Substitutions in an antibody Fv against a RelE/ParE family toxin

The target is a bacterial type II toxin-antitoxin system RelE/ParE family toxin: MTYQIEYTESAIDDIAYFKKYERVLIVTAIEEQLTYEPIREVRNRKPMGANALARWEVRVGKYRIFYDVEVLDRVVLIKAVGWKAHNTLYIRGKEYPL

The starting Fv, numbered sequentially along each chain: VH: QVQLVQSGAEVKKPGASVKVSCKAFGYNFRFSIIHWVRQAPGQGLEWVGWISALRGESNYAQKFQGRVTMTRDTSISTAYMELSRLRSDDTAVYYCARFNPEDLNLDIWGQGTMVTVSS VL: DIQMTQSPSSVSASVGDRVTIACRASESVGSLLNWYQQRPGKAPQLLIYAASSLQSGVPSRFSGSGSGTDFTLTINSLQPEDFATYYCQQSDSFPLTFGGGTKLEIK

The two are predicted to dock like this:
């Protein structure tokens, strides 16, 4: 029924780049949106194409959270966290081409 | 139906404290971020701060740092704001509002709690 | 902190009029700009989010536009229930900040 949320070491480092209030916002959104139906496609959650950071993306304002889902094990693995500015993705301040 | 219901009006003397409650209905409060916004009579909206129900973390506007404490009790789906060392210019309606992290807005507001500080 | 400036501070208009309210941010907020309506004696209600997206249940006579620093709320064909105070609010950066409000009064 619920999914366990896990973070890669890289994703933990991505989140640490943000200020405290941003980290609280991001983590709260991850828990709220991904605990129950992480693979349900909605306005702010979509599957990703090949060679992407992860198989799924969730949008939280300007923030972008990239995750994989192991349905049989009921695990959401957070792979990367960044933000968009002017249609460009940044992760830890570096432009990331998609 | 999703709603936030606040505690009733309060009259306080200068130097006292007030604690306003905000009870959530119709959604999972555990994941909620609650913002507090006040409005003095005839004035605009002033942001006071927020609290995360999940982690109990909070952030306050600089003006209120040291005088405001935000807490929550997830077992009864309730957020609290306590303002201490009250002054006459703290007279205002205090609103709680649910933060929508998906779209970054305040989508559900409580009815407001009038706090009057007078001698 | 990002400062939000609204203009005008008040406007008088008649039912059926078109009204435009401006909001300016002291630095770019992208599209992370919300509008709230507050009727007399009531709590604020979310009207528009992400600069131009209508909240569920909001009539189509309301529209929002802009990006970066300059934003506009437009009300086409005012109705009696639209006489209220309108606030913009940026969500790009914490602390969240509100504009000073625009009071829309019946002429």
């Amino acid at each position: 029924m619920t999914y366990q949320i896990e973070y890669t070491e890289s994703a933990i480092d991505d989140i640490a780049y943000f200020k405290k209030y941003e980290r609280v916002l991001i983590v709260t959104a991850i828990e709220e949106q991904l605990t129950y139906e992480p693979i349900r496609e909605v306005r702010n959650r979509k599957p990703m194409g090949a060679n992407a950071l992860a198989r799924w993306e969730v949008r939280v304002g300007k923030y972008r959270i990239f995750y994989d889902v192991e349905v049989l094990d009921r695990v959401v693995l957070i792979k990367a966290v960044g933000w968009k500015a002017h249609n460009t993705l940044y992760i830890r301040g570096k432009e990331y081409p998609l | 139906q999703v709603q936030l219901v606040q505690s009733g009006a309060e009259v306080k003397k200068p130097g006292a404290s007030v604690k306003v409650s905000c009870k959530a209905f119709g959604y999972n409060f555990r994941f909620s971020i609650i913002h507090w916004v006040r409005q003095a009579p005839g004035q605009g909206l002033e942001w006071v701060g927020w609290i995360s129900a999940l982690r109990g973390e909070s952030n306050y506007a600089q003006k209120f740092q040291g005088r405001v404490t935000m807490t929550r009790d997830t077992s009864i789906s309730t957020a609290y704001m306590e303002l201490s060392r009250l002054r006459s210019d703290d007279t205002a309606v205090y609103y709680c509002a649910r933060f929508n992290p998906e779209d970054l807005n305040l989508d559900i507001w409580g009815q407001g709690t009038m706090v009057t500080v007078s001698s | 902190d990002i400062q939000m400036t609204q203009s005008p501070s008040s406007v008088s208009a008649s039912v059926g009029d078109r009204v435009t309210i401006a909001c300016r941010a002291s630095e770019s907020v992208g599209s992370l700009l919300n509008w709230y309506q507050q009727r007399p004696g009531k709590a604020p209600q979310l009207l528009i989010y992400a600069a131009s997206s209508l909240q569920s249940g909001v009539p189509s006579r309301f529209s929002g536009s802009g990006s970066g620093t300059d934003f506009t709320l437009t009300i086409n064909s005012l109705q009696p229930e639209d006489f209220a105070t309108y606030y913009c609010q940026q969500s790009d950066s914490f602390p969240l900040t509100f504009g000073g409000g625009t009071k829309l009064e019946i002429k």

All structures and binding effects here are computed predictions, and none has been tested by experiment.

1. The first design applies heavy-chain Ile33Asn, in CDR-H1, to the starting baseline, which docks too uncertainly to assign Ile33 any contacts. The predicted verdict is an impaired binder, so Ile33 stays. The variant also lacks a reliable pose, leaving no structural explanation.

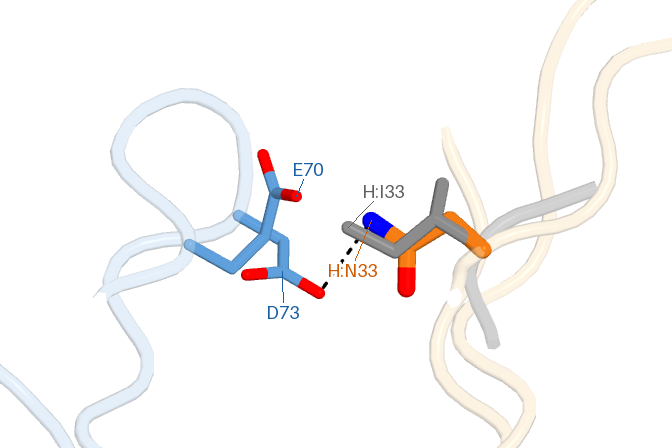
Heavy-chain Ile33Asn near target Glu70 and Asp73, with the old binder overlaid on the new pose (old side chain gray, new orange, target blue). Here and below, any dashes link polar atoms that lie close in one sampled model; some don't hold up in repeat predictions, and the text doesn't count them.

2. Heavy-chain Arg55Phe replaces a CDR-H2 arginine whose contacts are likewise unknown. When it is applied, predicted binding strengthens, and this design becomes the baseline. Phe55 rests against target Val27, on a helix, where a nonpolar ring probably fits better than a charged group.

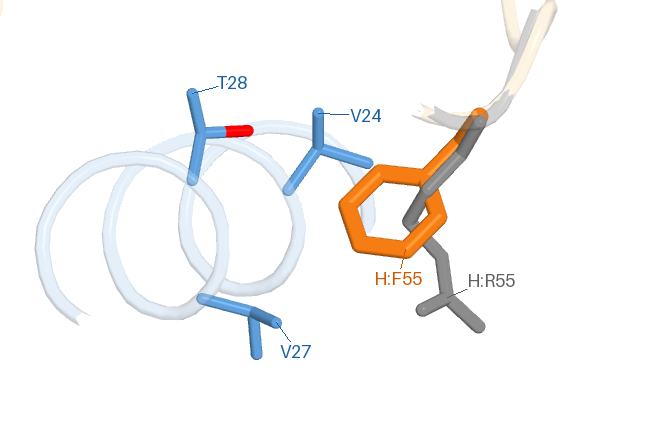
Heavy-chain Arg55Phe beside target Val24, Val27 and Thr28.

3. Light-chain Leu32Gln changes a CDR-L1 residue that lies against target Lys62. Modeling suggests essentially unchanged binding, and the baseline keeps Leu32. Glutamine only grazes target Gly61 and Lys62, so close packing here may contribute little.

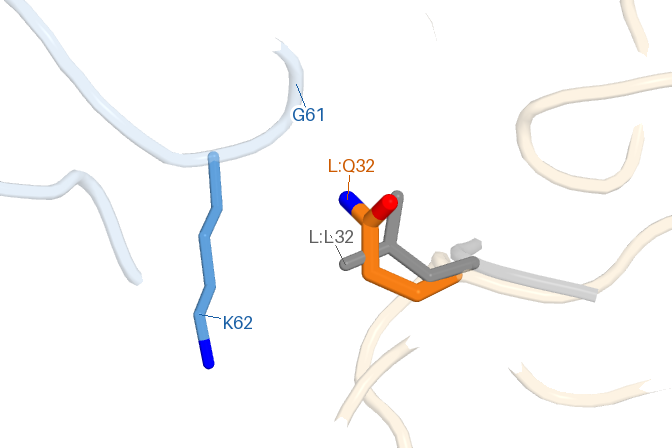
Light-chain Leu32Gln with target Gly61 and Lys62.

4. Heavy-chain Ile33Tyr enlarges a side chain that now contacts target Leu25 and Thr28. The computed verdict is a weaker binder, and Ile33 remains. Tyrosine keeps both contacts and hydrogen-bonds to the target backbone at Leu25 and Ala29, while heavy-chain Leu54, Phe55 and Glu57 gain packing on the helix. These gains do not explain the result, although the site may prefer a compact nonpolar residue.

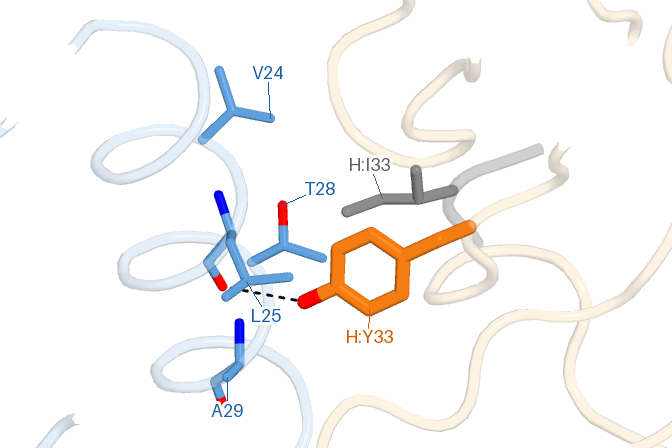
Heavy-chain Ile33Tyr among target Val24, Leu25, Thr28 and Ala29.

5. Light-chain Phe94Val shrinks the CDR-L3 residue that meets target Tyr21. With this substitution, binding is expected to stay about level, so the baseline stands. Valine still reaches Tyr21, suggesting that a ring is unnecessary. Elsewhere, heavy-chain Glu57 gains packing against target Lys20 and Val24, while light-chain Asp92 loses a backbone hydrogen bond to target Lys62.

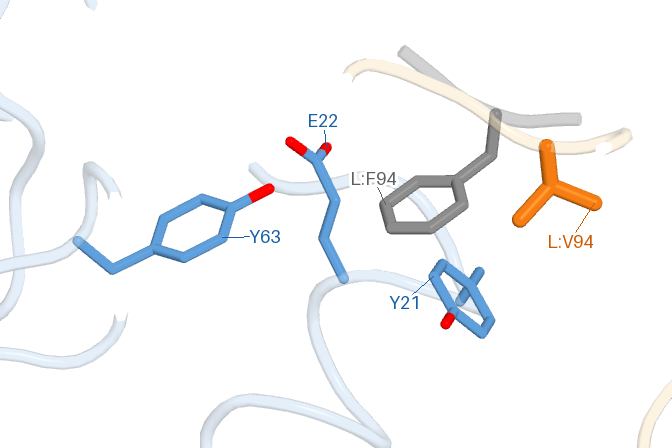
Light-chain Phe94Val near target Tyr21, Glu22 and Tyr63.

6. Heavy-chain Glu57Leu replaces a CDR-H2 acid that forms a salt bridge with target Lys20. The prediction is poorer binding, and Glu57 is retained. Leucine merely brushes target Val24 and offers the lysine no polar partner, which likely accounts for the decline.

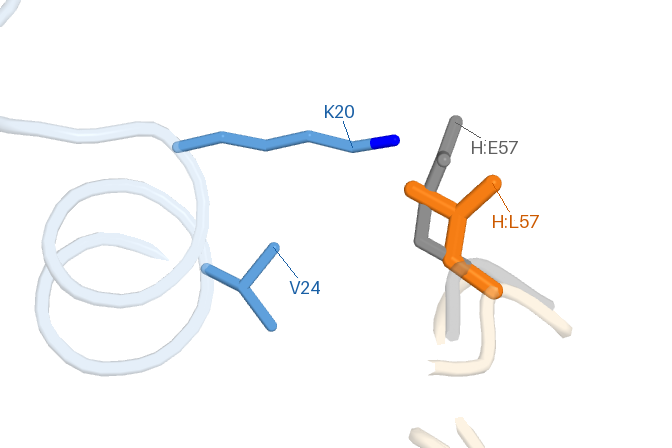
Heavy-chain Glu57Leu with target Lys20 and Val24.

7. Heavy-chain Glu102Thr/Asp103Gly removes two CDR-H3 acids, both paired with target Arg43. Glu102 also touches target Asn44 and shares a backbone hydrogen bond with target Gly61. The modeled verdict is an impaired binder, and the pair is dropped. No dependable pose remains. Lost charge and the flexibility of glycine could both matter, but this design cannot separate them.

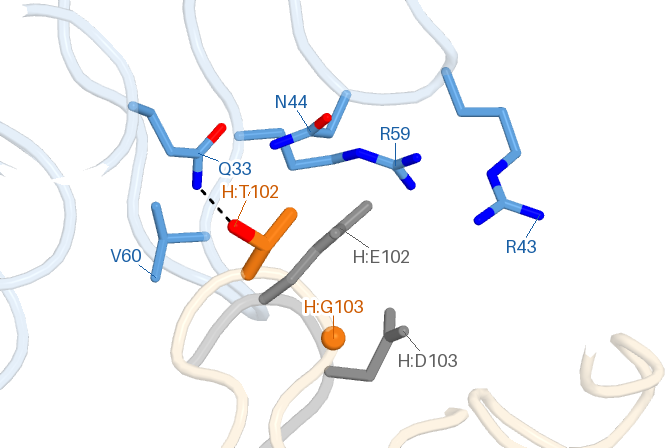
Heavy-chain Glu102Thr/Asp103Gly near target Arg43, Asn44 and Arg59.

8. Heavy-chain Asp103Glu lengthens one of those partners of target Arg43 by a methylene group. When it is applied, predicted binding persists about unchanged, and Asp103 stays. Glutamate forms a salt bridge with target Arg59 instead, so this basic patch seems to accept either acid.

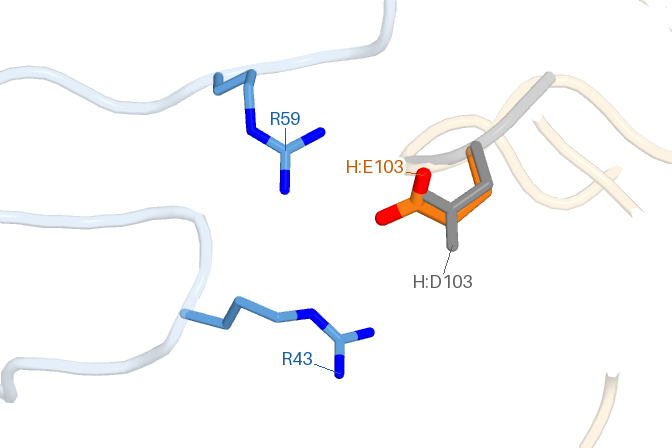
Heavy-chain Asp103Glu with target Arg43 and Arg59.

9. Heavy-chain Phe55Ser exchanges the ring on target Val27 for a small polar group. Modeling suggests poorer binding, so the baseline keeps Phe55. Serine makes no lasting contact with the target, supporting the idea that this position needs nonpolar bulk to reach the helix.

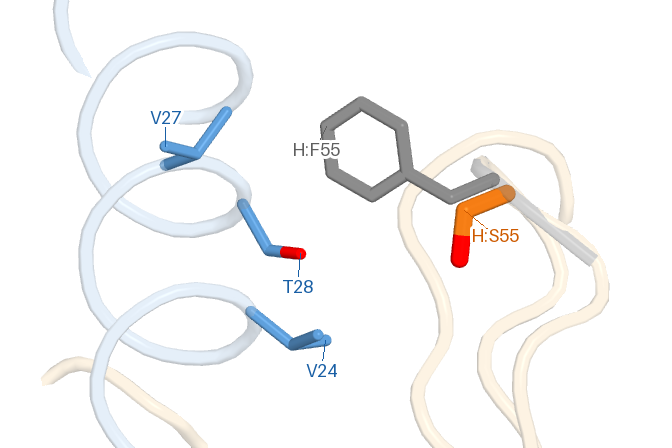
Heavy-chain Phe55Ser beside target Val24, Val27 and Thr28.

10. This design combines heavy-chain Phe31Tyr, at a CDR-H1 position lying against target Glu31 and Glu32, with light-chain Phe94Leu, which faces target Tyr21. The predicted verdict is an improved binder, and both substitutions enter the baseline. Each new residue keeps the same partners, so the contacts neither explain the gain nor show which substitution supplies it.

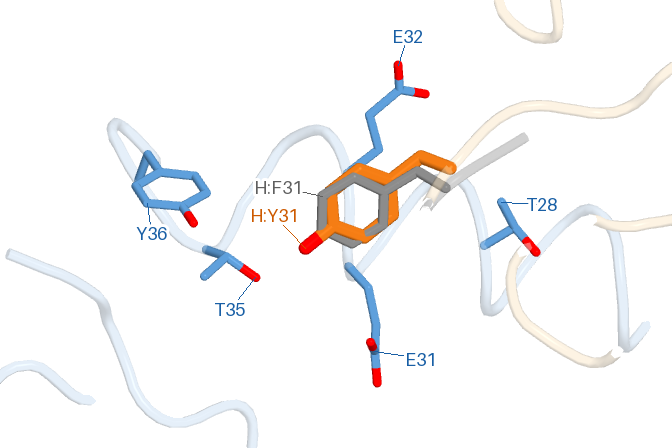
Heavy-chain Phe31Tyr near target Thr28, Glu31 and Glu32.

11. Heavy-chain Tyr31His puts a smaller ring where tyrosine spans target Glu31 and Glu32. With this change, binding is expected to weaken, and Tyr31 stays. Histidine contacts only Glu32, suggesting that a larger aromatic ring covers this part of the helix better.

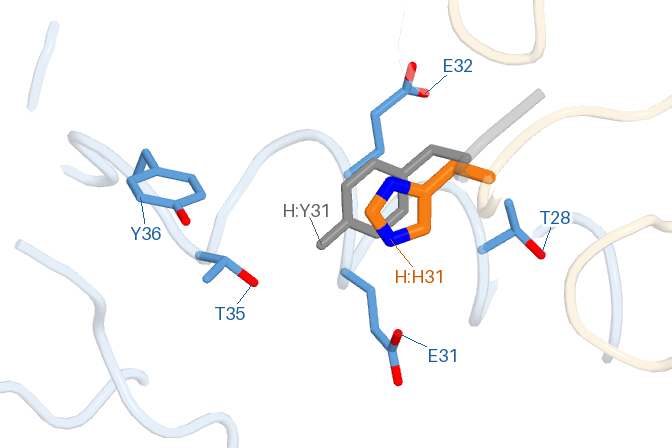
Heavy-chain Tyr31His near target Thr28, Glu31 and Glu32.

12. Heavy-chain Asp103Ala removes a carboxylate that pairs with target Arg43. The calculation points to poorer binding, and Asp103 is kept. Alanine has no stable target contact, and light-chain Leu32 and Asp92 lose their respective packing and backbone hydrogen bond with target Lys62. Since glutamate is tolerated, negative charge is probably what heavy-chain position 103 contributes.

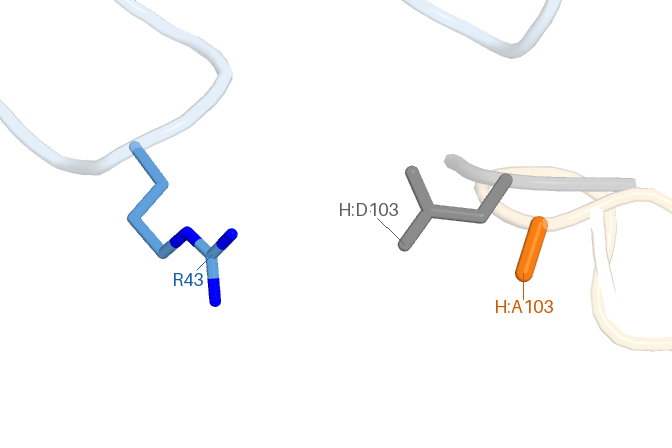
Heavy-chain Asp103Ala with target Arg43.

13. Heavy-chain Pro101Ser comes with light-chain Leu32Lys. The CDR-H3 proline lightly touches target Leu25, Glu32, Val60 and Gly61, and the leucine rests on target Lys62. The computed verdict is a severely impaired binder, and neither substitution is kept. The complex no longer settles into a reliable pose. Serine may loosen the loop, or the new lysine may repel target Lys62, but neither effect is isolated.

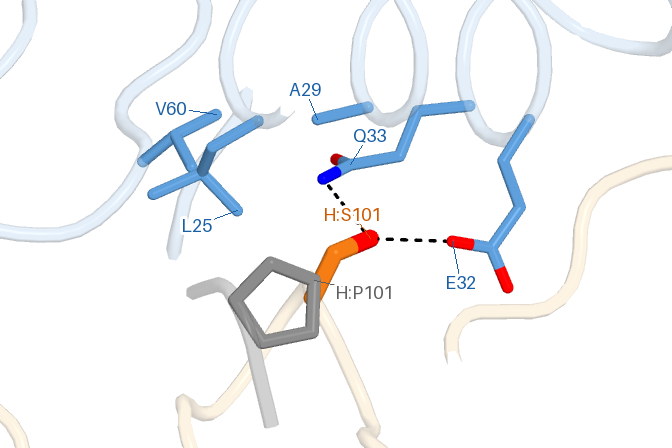
Heavy-chain Pro101Ser among target Leu25, Ala29, Glu32 and Val60.

14. Heavy-chain Phe99Leu trims a CDR-H3 residue that presses on target Leu25. When it is applied, predicted binding strengthens greatly, making this the baseline. Leucine itself only skims target Tyr21 and Leu25. However, heavy-chain Tyr31 now reaches target Thr28, heavy-chain Ile33 meets target Val24, and heavy-chain His35 hydrogen-bonds to target Tyr21. The smaller side chain plausibly lets its neighbors settle against the helix.

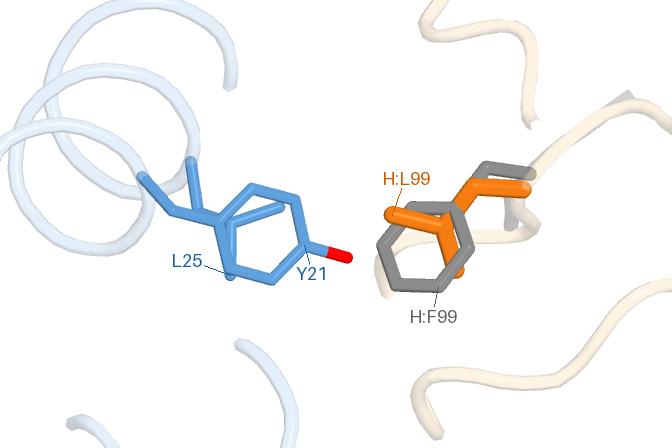
Heavy-chain Phe99Leu with target Tyr21 and Leu25.

15. Heavy-chain Tyr31Phe/Glu102Thr alters two loops. Tyr31 covers target Thr28, Glu31 and Glu32, while Glu102 forms salt bridges with target Arg43 and Arg59 and also contacts Asn44 and Gly61. Modeling suggests roughly unchanged binding, so the baseline stands. Phenylalanine keeps the ring contacts. Threonine loses the salt bridges but retains the Asn44 packing and the backbone hydrogen bond with Gly61. The charge of Glu102 may therefore be dispensable here, unless the substitutions offset each other.

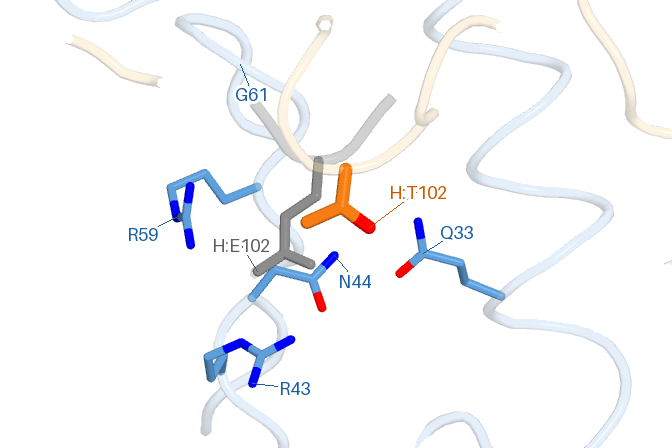
Heavy-chain Glu102Thr near target Arg43, Asn44, Arg59 and Gly61.

16. Heavy-chain Glu57Gln/Asn59Asp moves a negative charge along CDR-H2. Glu57 lies against target Lys20 and Val24, forming a salt bridge with the lysine, while Asn59 grazes target Lys20 and Tyr21. The predicted verdict is an equivalent binder, and the pair is not adopted. Gln57 keeps the packing without the salt bridge, and Asp59 just brushes Lys20. A long polar residue may suffice at position 57, or the nearby aspartate may compensate.

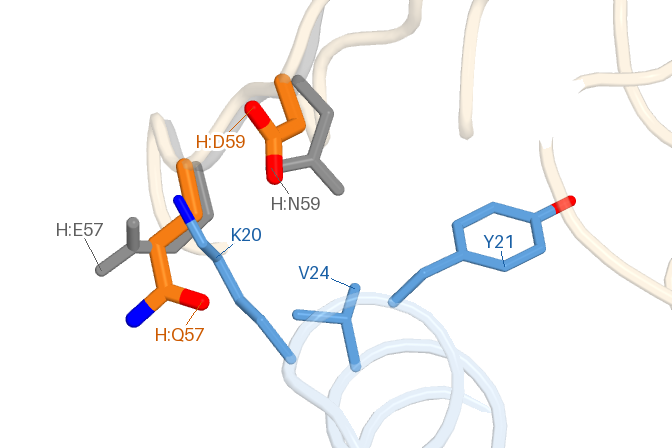
Heavy-chain Glu57Gln/Asn59Asp beside target Lys20, Tyr21 and Val24.

17. Heavy-chain His35Ile/Phe55Asn replaces the histidine that touches and hydrogen-bonds to target Tyr21, along with the ring covering target Val24 and Val27. With both applied, binding is expected to weaken sharply, and the baseline is retained. Ile35 makes no sustained target contact, and Asn55 scarcely reaches Val24. Neighboring heavy-chain residues lose some contacts and gain others, including a hydrogen bond from Ser52 to target Thr28. Losing two holds on the helix is the likely cause, though their shares are unknown.

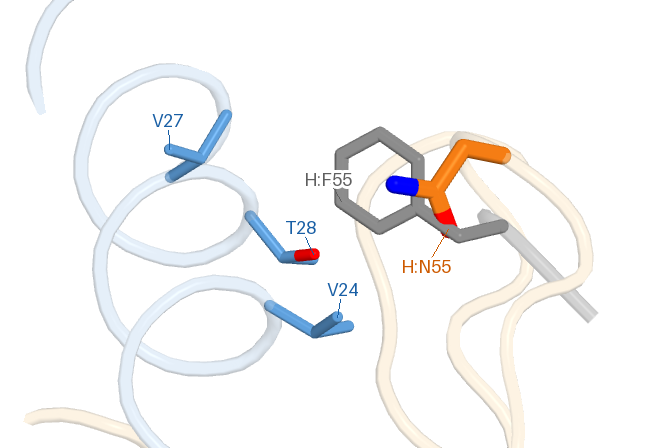
Heavy-chain Phe55Asn beside target Val24, Val27 and Thr28.

18. Heavy-chain Leu104Phe enlarges a CDR-H3 residue seated against target Leu25 and Gly61. Modeling suggests far poorer binding, so Leu104 stays. Phenylalanine contacts target Leu25 and Tyr63, while heavy-chain Glu102 loses its salt bridge to target Arg43, its packing on Asn44 and its backbone hydrogen bond to Arg59. The larger ring probably pushes CDR-H3 out of place.

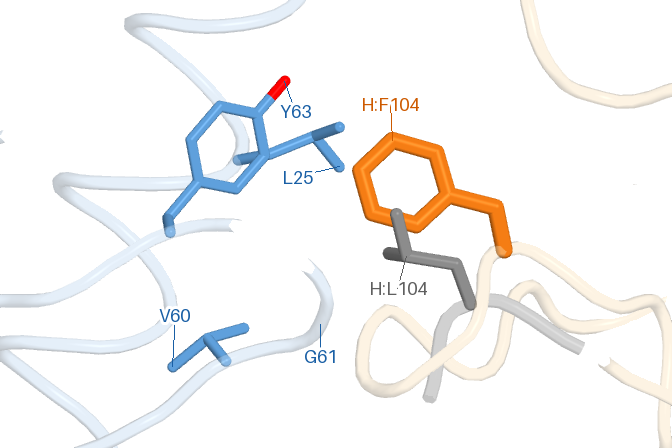
Heavy-chain Leu104Phe among target Leu25, Val60, Gly61 and Tyr63.

The best design carries heavy-chain Phe31Tyr/Arg55Phe/Phe99Leu and light-chain Phe94Leu. It has a confidently modeled interface and is predicted to bind far better than the start.

Its sequence is: VH: QVQLVQSGAEVKKPGASVKVSCKAFGYNFRYSIIHWVRQAPGQGLEWVGWISALFGESNYAQKFQGRVTMTRDTSISTAYMELSRLRSDDTAVYYCARLNPEDLNLDIWGQGTMVTVSS VL: DIQMTQSPSSVSASVGDRVTIACRASESVGSLLNWYQQRPGKAPQLLIYAASSLQSGVPSRFSGSGSGTDFTLTINSLQPEDFATYYCQQSDSLPLTFGGGTKLEIK

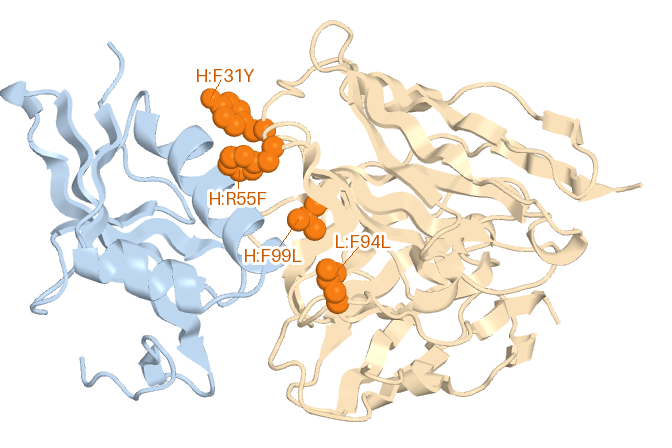
The final complex, with the target pale blue, the binder pale orange and side chains that differ from the start as orange spheres.

Along the target helix from Lys20 to Glu32, the predictions favor well-fitted, largely nonpolar packing. On the heavy chain, this means a large aromatic ring at 31, isoleucine at 33, phenylalanine at 55, and leucine rather than phenylalanine at both 99 and 104. Heavy-chain Trp50 and Leu54 also line this surface but are never varied. Target Tyr21 meets a hydrogen-bonding histidine at heavy-chain 35 and a nonpolar residue at light-chain 94, while target Lys20 appears to prefer a long polar partner at heavy-chain 57.

At target Arg43 and Arg59, the predictions favor an acid at heavy-chain 103, with the charge at 102 seemingly less important. The backbones of heavy-chain Pro101 and Glu102 hydrogen-bond to target Gly61, and light-chain Leu32 and Asp92 engage target Lys62. The models argue against asparagine or tyrosine at heavy-chain 33, histidine at 31, small polar residues at 55, leucine at 57, loss of the acid at 103, and extra bulk at 99 or 104, as well as pairing heavy-chain Ser101 with light-chain Lys32.